# Side-chain swaps in a minibinder for a DUF1818 family protein

The binder covers an acidic strand of its target, a cyanobacterial DUF1818 family protein, along with a neighbouring leucine-bearing helix. Every structure and binding effect here is computed; nothing has been measured.

Target sequence: MIQREGEGWRLAWDGSRQPFSVLMAGEGWAAELTELEASALRDAVSDLVAQHQGLVDQLMEEESIELELERDPWWLAIEGDRSSWLLRVVLTPEAGQRAVEGSWSVAAARPFSQALQQLFGQP

Starting binder, 87 residues: RRRLRLELRSLPASASRPLSAANRAALSEKFGGDFMVMRFDDYVIVIPPKGVYLGPLDEDGEIDPEEFEELSDEEVEELWEAIRARR

Predicted structure:
């Protein structure tokens, strides 16, 4: 079992809990994910954060930009400037499955995304 | 030949909001399940695996999937130059 947390976020993995072995949380909410859903989220967040960083590096420091990424089954949004951005995620399920929506404040988004990048260790 | 007239100075000073669920559904129907969107005050840039597309946002922040146009290589360069010129 792996657990990481900080102000306004939590991320945990317990392989003994199936099919929902991953817990993620923000301020006032929590959601359980399968390993496939969490792995897809990790990869999509990695791409989105990298693209946002590349774009904000080309703008003035105080300028912000909003990027959204559709990468089934996830839809993501990152919004803010180089140092201060928030993150929103939406899991759009197939019929008969649950939906998930989550968001992290500017204080939590970057630390959460960093923890998410290390969720399953080295591939 | 029509040139894009991008006014990057109209970028919001505050955080913009994500596209509506209806907008997201329309984009997914047009561009599939893998694309990036950059949102500005009155238009969006959509980047699927191939191509770069520009589409307007109306006053209510809604898109019309039939108004998207694929940018030429020259227009893509003009877009990036406009972004860089804000420095």
């Amino acid at each position: 079992m792996i657990q990481r947390e900080g102000e306004g976020w939590r991320l945990a993995w317990d392989g003994s809990r199936q099919p929902f072995s991953v817990l993620m949380a923000g301020e006032g909410w929590a959601a359980e994910l399968t390993e496939l859903e969490a792995s897809a989220l990790r990869d999509a967040v990695s791409d989105l954060v990298a693209q946002h960083q590349g774009l904000v590096d080309q703008l003035m420091e105080e300028e912000s930009i909003e990027l959204e990424l559709e990468r089934d089954p996830w839809w993501l949004a990152i919004e803010g400037d180089r140092s201060s951005w928030l993150l929103r995620v939406v899991l759009t399920p197939e019929a008969g499955q649950r939906a998930v929506e989550g968001s992290w404040s500017v204080a939590a988004a970057r630390p959460f995304s960093q923890a998410l990048q290390q969720l399953f260790g080295q591939p | 030949r029509r040139r894009l007239r991008l006014e990057l100075r109209s970028l919001p000073a505050s955080a913009s909001r994500p596209l509506s669920a209806a907008n997201r559904a329309a984009l997914s129907e047009k561009f599939g399940g893998d694309f990036m969107v950059m949102r500005f005050d009155d238009y969006v840039i959509v980047i699927p695996p191939k191509g770069v597309y520009l589409g307007p946002l109306d006053e209510d922040g809604e898109i019309d999937p039939e108004e998207f146009e694929e940018l030429s290589d020259e227009e893509v360069e003009e877009l990036w130059e406009a972004i860089r010129a804000r420095r």

Binder residues 35, 37 and 39 initially make backbone hydrogen bonds with target Glu70, Glu68 and Glu66, pairing strand with strand. Each step swaps binder residues and is compared with the parent sequence, the best design so far.

## Step 1: L19W, F35Y

What verdict would you give L19W with F35Y?

Prediction: Unfavourable; binding goes down. Loop residue Leu19 packs against target Glu68 and hydrogen-bonds to it through its backbone, whereas tryptophan only grazes Glu68 and Trp75, perhaps fitting poorly. Tyr35 keeps phenylalanine's contacts with target Glu70. Binder Arg39 trades its backbone bond to Glu66 for a salt bridge with Glu68. The parent sequence stays.

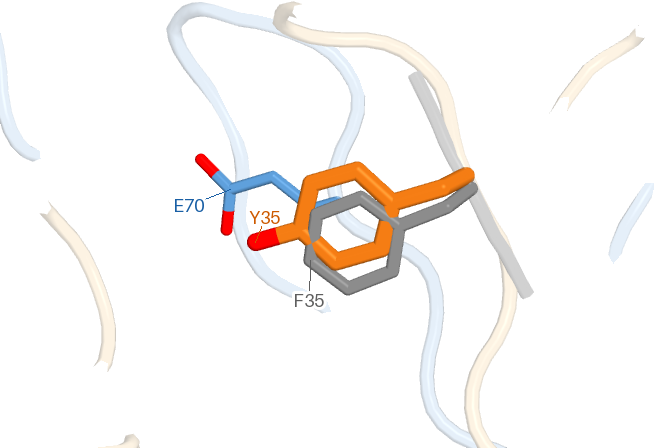
F35Y beside target Glu70, with the old side chain gray, the new one orange and target residues blue. Here and below, any dashes link polar atoms that lie close in one sampled model; the text follows the consensus of the predictions, so the two can differ.

## Step 2: I47M, E69V, W80L

Should I47M, E69V and W80L go into affinity maturation?

Prediction: Yes; they seem to boost binding. The contacts do not explain why. Binder positions 47 and 69 make no steady target contact before or after, Leu80 in the second helix loses tryptophan's packing on target Leu55, and binder Arg39 loses its backbone bond. All three swaps join the parent sequence.

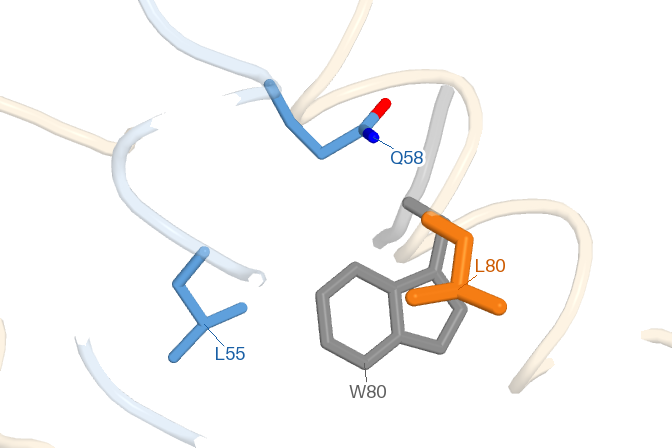
W80L near target Leu55 and Gln58.

## Step 3: F35D, M38Y

What impact do F35D and M38Y have on binding strength?

Prediction: It decreases sharply, and no reliable complex emerges. On the pairing strand, Phe35 lies against target Glu70 and Trp75, and Met38 against Leu55 and Leu67. Aspartate may be repelled by Glu70, while tyrosine may be too rigid to replace methionine. Both are dropped.

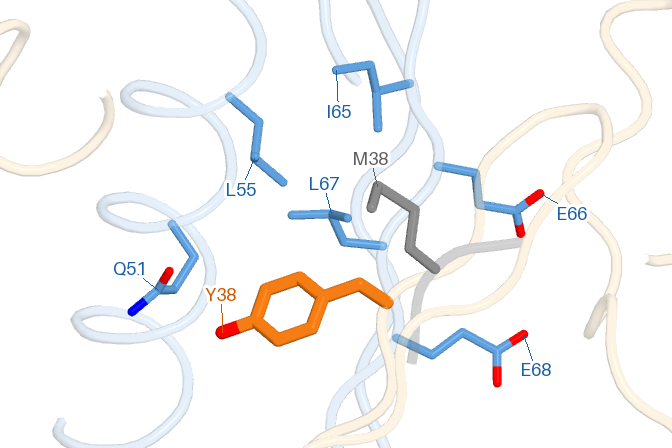
M38Y among target Leu55, Ile65 and Leu67.

## Step 4: P18K, R24H, V37K

Are P18K, R24H and V37K a gain, a loss or a wash?

Prediction: A loss. Lys18 gives up proline's packing on target Arg88, and binder Leu19 loses its bond to Glu68. His24, in the first helix, keeps arginine's contact with target Trp75 and hydrogen-bonds to Glu70. Lys37 adds a salt bridge with target Glu68, and the strand gains backbone bonds. Extra contacts evidently need not improve a design. None is kept.

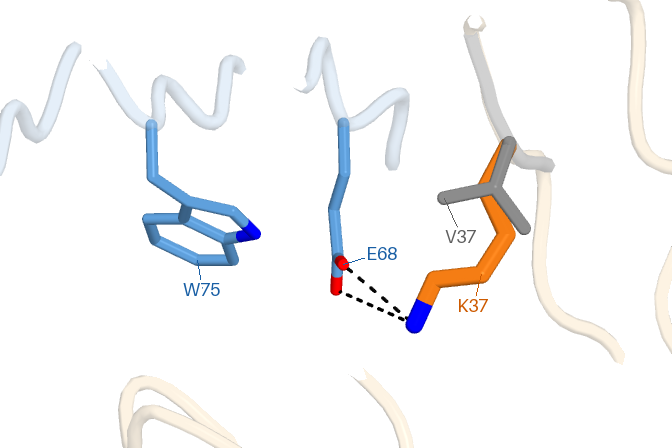
V37K beside target Glu68 and Trp75.

## Step 5: R24H, I83V

What happens to binding with R24H and I83V?

Prediction: It decreases. His24 again touches target Trp75 and bonds to Glu70, but largely neutral histidine may suit this acidic surface less than arginine. Val83, in the second helix, still packs on target Leu59, though with a smaller side chain. The parent sequence stands.

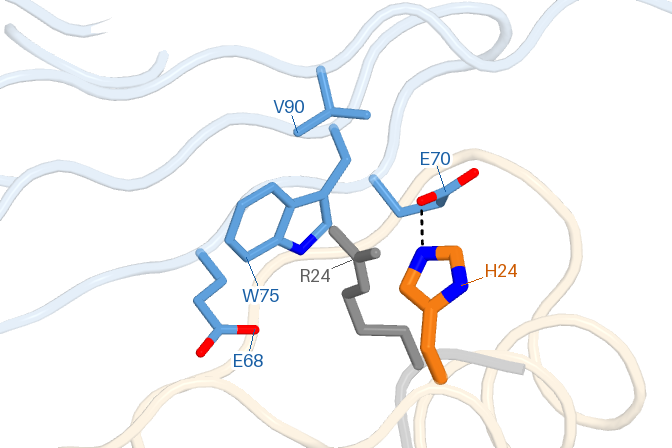
R24H near target Glu68, Glu70 and Trp75.

## Step 6: D34A, M36A, R87H

Are D34A, M36A and R87H likely to help or hurt the interaction?

Prediction: They likely hurt it badly, leaving no trustworthy placement of the binder. Asp34 forms a salt bridge with target Arg71, and Met36 nestles among target Leu48, Gln51, Leu67 and Leu69. Alanine offers neither the charge nor the reach, so these swaps are likelier causes than the change at Arg87, which only brushes target Met60. All are discarded.

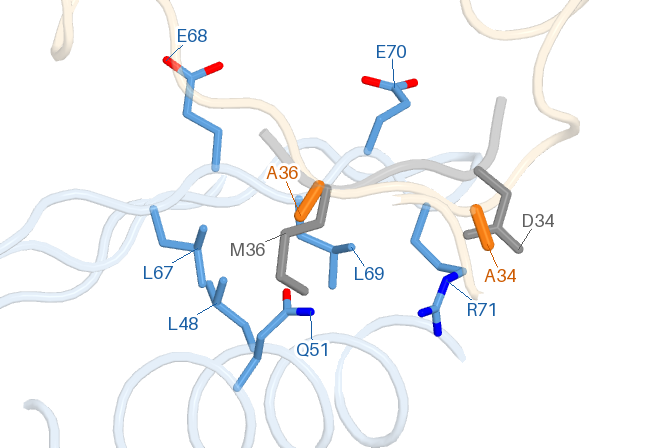
M36A and D34A facing target Leu48, Leu67, Leu69 and Arg71.

## Step 7: L19R, R87E

How would you judge L19R with R87E?

Prediction: Neutral; binding is about flat. Arg19 loses leucine's contacts with target Glu68, and Glu87 puts a like charge near target Glu61. Binder Arg24 gains a salt bridge with Glu70 and a hydrogen bond to Thr92, which may compensate. The parent sequence is unchanged.

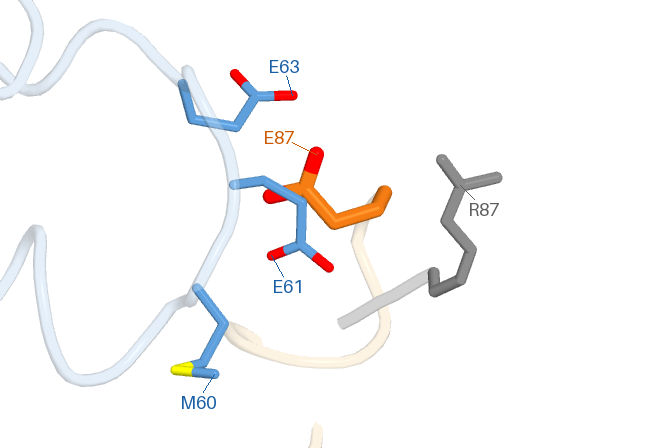
R87E near target Met60, Glu61 and Glu63.

## Step 8: P18R, D34Q

Do P18R and D34Q belong in affinity maturation?

Prediction: No; they seem to undermine binding severely, and the binder's position becomes uncertain. Arginine replaces a proline that packs on target Arg88, possibly bringing like charges together. Neutral glutamine cannot reproduce Asp34's salt bridge with target Arg71. Neither is retained.

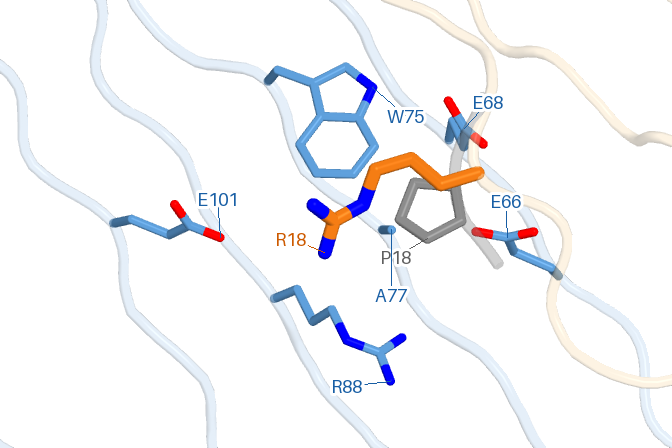
P18R near target Glu68, Trp75 and Arg88.

## Step 9: S28A, L57I

How do S28A and L57I affect binding strength?

Prediction: It increases. Ser28 in the first helix only skims target Glu70, and neither Ala28 nor either side chain at loop position 57 makes steady contact. Binder Met36 trades target Leu48 for Asp47. These contacts explain little, though alanine may stabilise the helix. Both swaps enter the parent sequence.

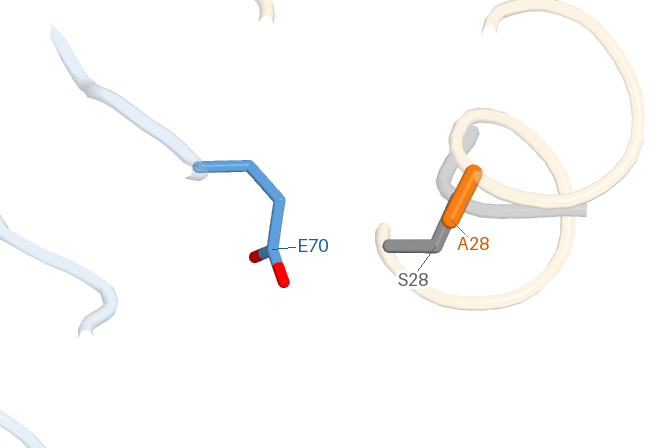
S28A near target Glu70.

## Step 10: F35Y, Y53W

Gain, loss or wash for F35Y with Y53W?

Prediction: Gain. Tyr35 preserves the backbone bond and packing with target Glu70, while position 53, in the third strand, stays clear of the target. Binder Asp34 now also packs on Arg71, and Met36 regains Leu48, suggesting a better-seated strand. F35Y also featured in step 1, so its own effect is unresolved. Both are carried forward.

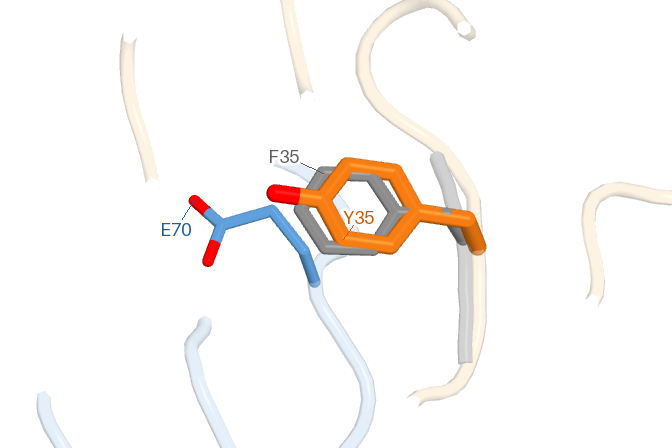
F35Y against target Glu70.

## Step 11: L19W, R24M, R84K

What becomes of binding with L19W, R24M and R84K?

Prediction: It falls steeply. In the current parent sequence, Arg24 forms a salt bridge with target Glu70 and packs on Trp75; uncharged methionine loses both. Lys84, in the second helix, keeps arginine's packing on target Leu59 but not its hydrogen bond to the Gln58 backbone. Trp19 loses only a faint touch on target Glu68, so the arginines probably matter more. All are rejected.

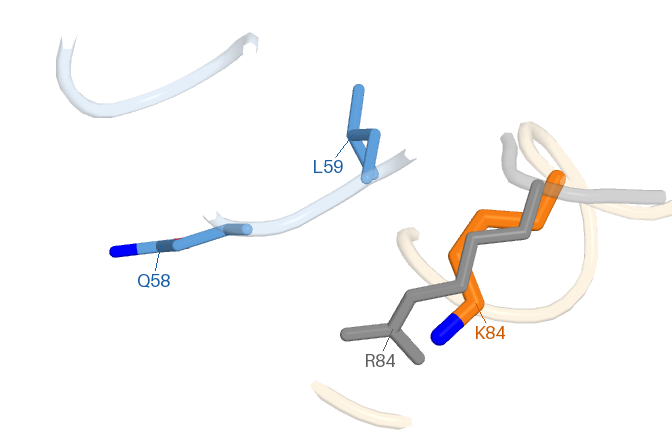
R84K beside target Gln58 and Leu59.

## Step 12: D34E, Y35I

Would D34E and Y35I help or hurt the interaction?

Prediction: They likely hurt it greatly; the model finds no dependable complex. Glutamate keeps Asp34's charge, but its extra length may misalign it with target Arg71. Isoleucine removes the flat ring that lies against target Glu70. Either could be responsible, and the parent sequence stays.

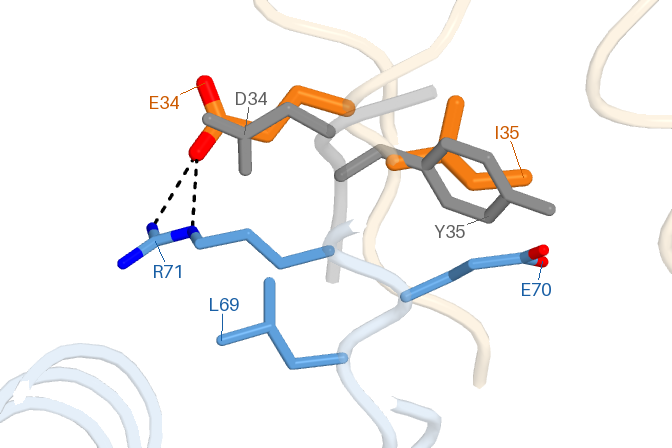
Y35I and D34E along target Leu69, Glu70 and Arg71.

## Step 13: R17E, M38A

What is your verdict on R17E with M38A?

Prediction: Strongly unfavourable; binding goes down. Met38 now packs on target Ile65, whereas alanine merely grazes Glu66 and Leu67, probably leaving a gap. Loop position 17 shifts its faint contact from target Glu66 to Glu68, and its new negative charge may be unwelcome there. Both are dropped.

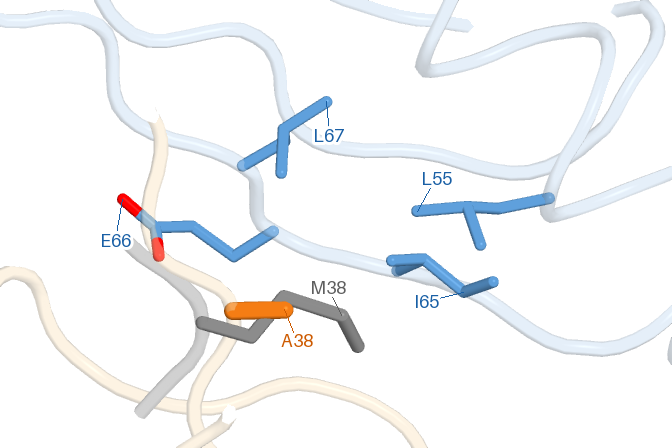
M38A near target Leu55, Ile65 and Leu67.

## Step 14: Y35W, V37L

Should Y35W and V37L be taken into affinity maturation?

Prediction: No; they seem to weaken binding greatly. Both keep their backbone bonds, Trp35 still packs on target Glu70, and Leu37 adds packing on Glu68. Yet the binder shifts: its Asp34 stops packing on Arg71, and its Met36 loses Asp47 and Leu67. The added bulk may unseat the strand. Neither is kept.

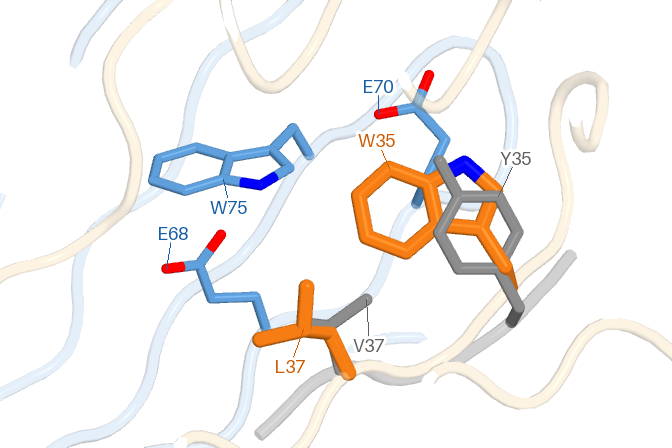
Y35W and V37L beside target Glu68, Glu70 and Trp75.

## Step 15: M47A, R84M

What effect do M47A and R84M have on binding strength?

Prediction: It decreases sharply. Ala47, in the second strand, loses methionine's light contact with target Gln51 and Leu67. Met84 packs on target Leu59, but cannot donate arginine's hydrogen bond to Gln58. The binder moves, perhaps as a result, and its Arg24 loses the Glu70 salt bridge. The parent sequence holds.

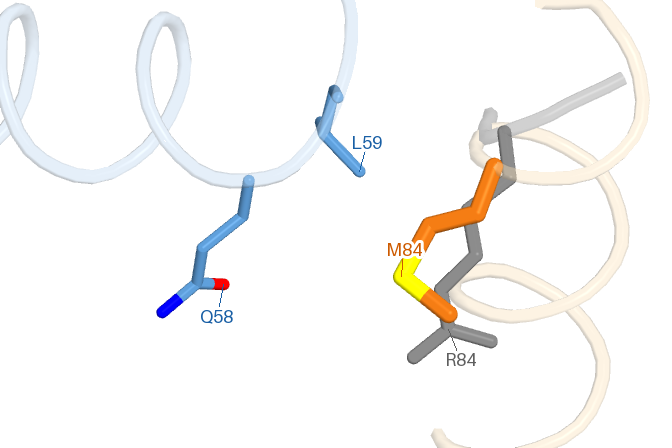
R84M near target Gln58 and Leu59, with the old binder laid onto the new pose.

## Step 16: V37A, R84I

Do V37A and R84I make a gain, a loss or a wash?

Prediction: A large loss. Ala37 keeps its backbone bond to target Glu68, although alanine favours strands less than valine. Ile84 packs on target Leu59 without the Gln58 bond. Binder Arg24 again loses its salt bridge, and Pro18 leaves target Trp75, suggesting a loosened interface. Both swaps are discarded.

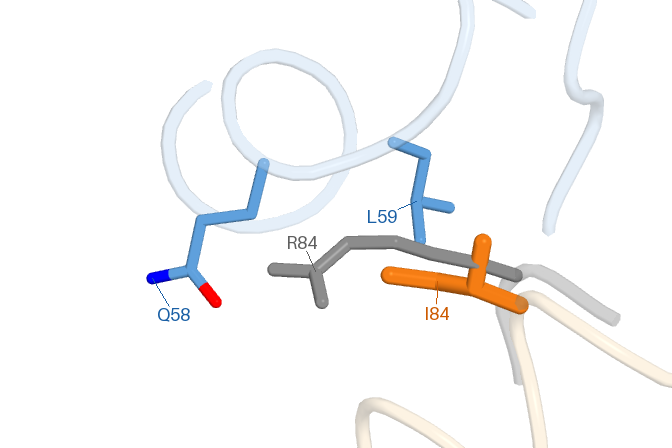
R84I beside target Gln58 and Leu59.

## What the target wants from a binder

The best design comes from step 10 and carries S28A, F35Y, I47M, Y53W, L57I, E69V and W80L. Its modelled interface is confident, and it is predicted to bind far better than the start.

Final binder: RRRLRLELRSLPASASRPLSAANRAALAEKFGGDYMVMRFDDYVIVMPPKGVWLGPIDEDGEIDPEEFVELSDEEVEELLEAIRARR

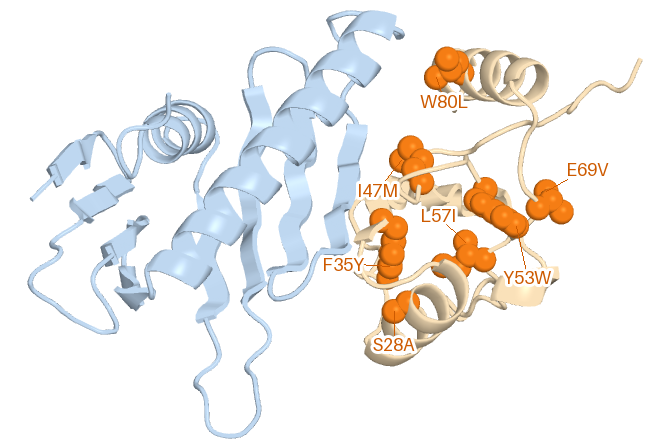
The whole final complex, with the target pale blue, the binder pale orange and the changed side chains as orange spheres.

Swaps always came in groups, so preferences at single positions are inferences. The predictions favour a binder strand paired with the target's acidic strand. It carries Asp34 for target Arg71, tyrosine or phenylalanine at 35 against Glu70, and Val37 opposite Glu68. Flexible, hydrophobic Met36 reaches target Leu48, Leu67 and Leu69, while Met38 covers Ile65.

Around that strand, they favour binder Arg24 for target Glu70 and Trp75, Pro18 against Trp75, Ile83 against Leu59, and Arg84 for Leu59 and the Gln58 backbone. Binder Arg86 pairs with target Glu63 but is untested.

The predictions argue against replacing Asp34, Arg24 or Arg84, even conservatively, against trimming the strand's methionines, and against acidic or oversized side chains at 35. The predicted gains come from designs that preserve this core and mostly change residues with little direct target contact.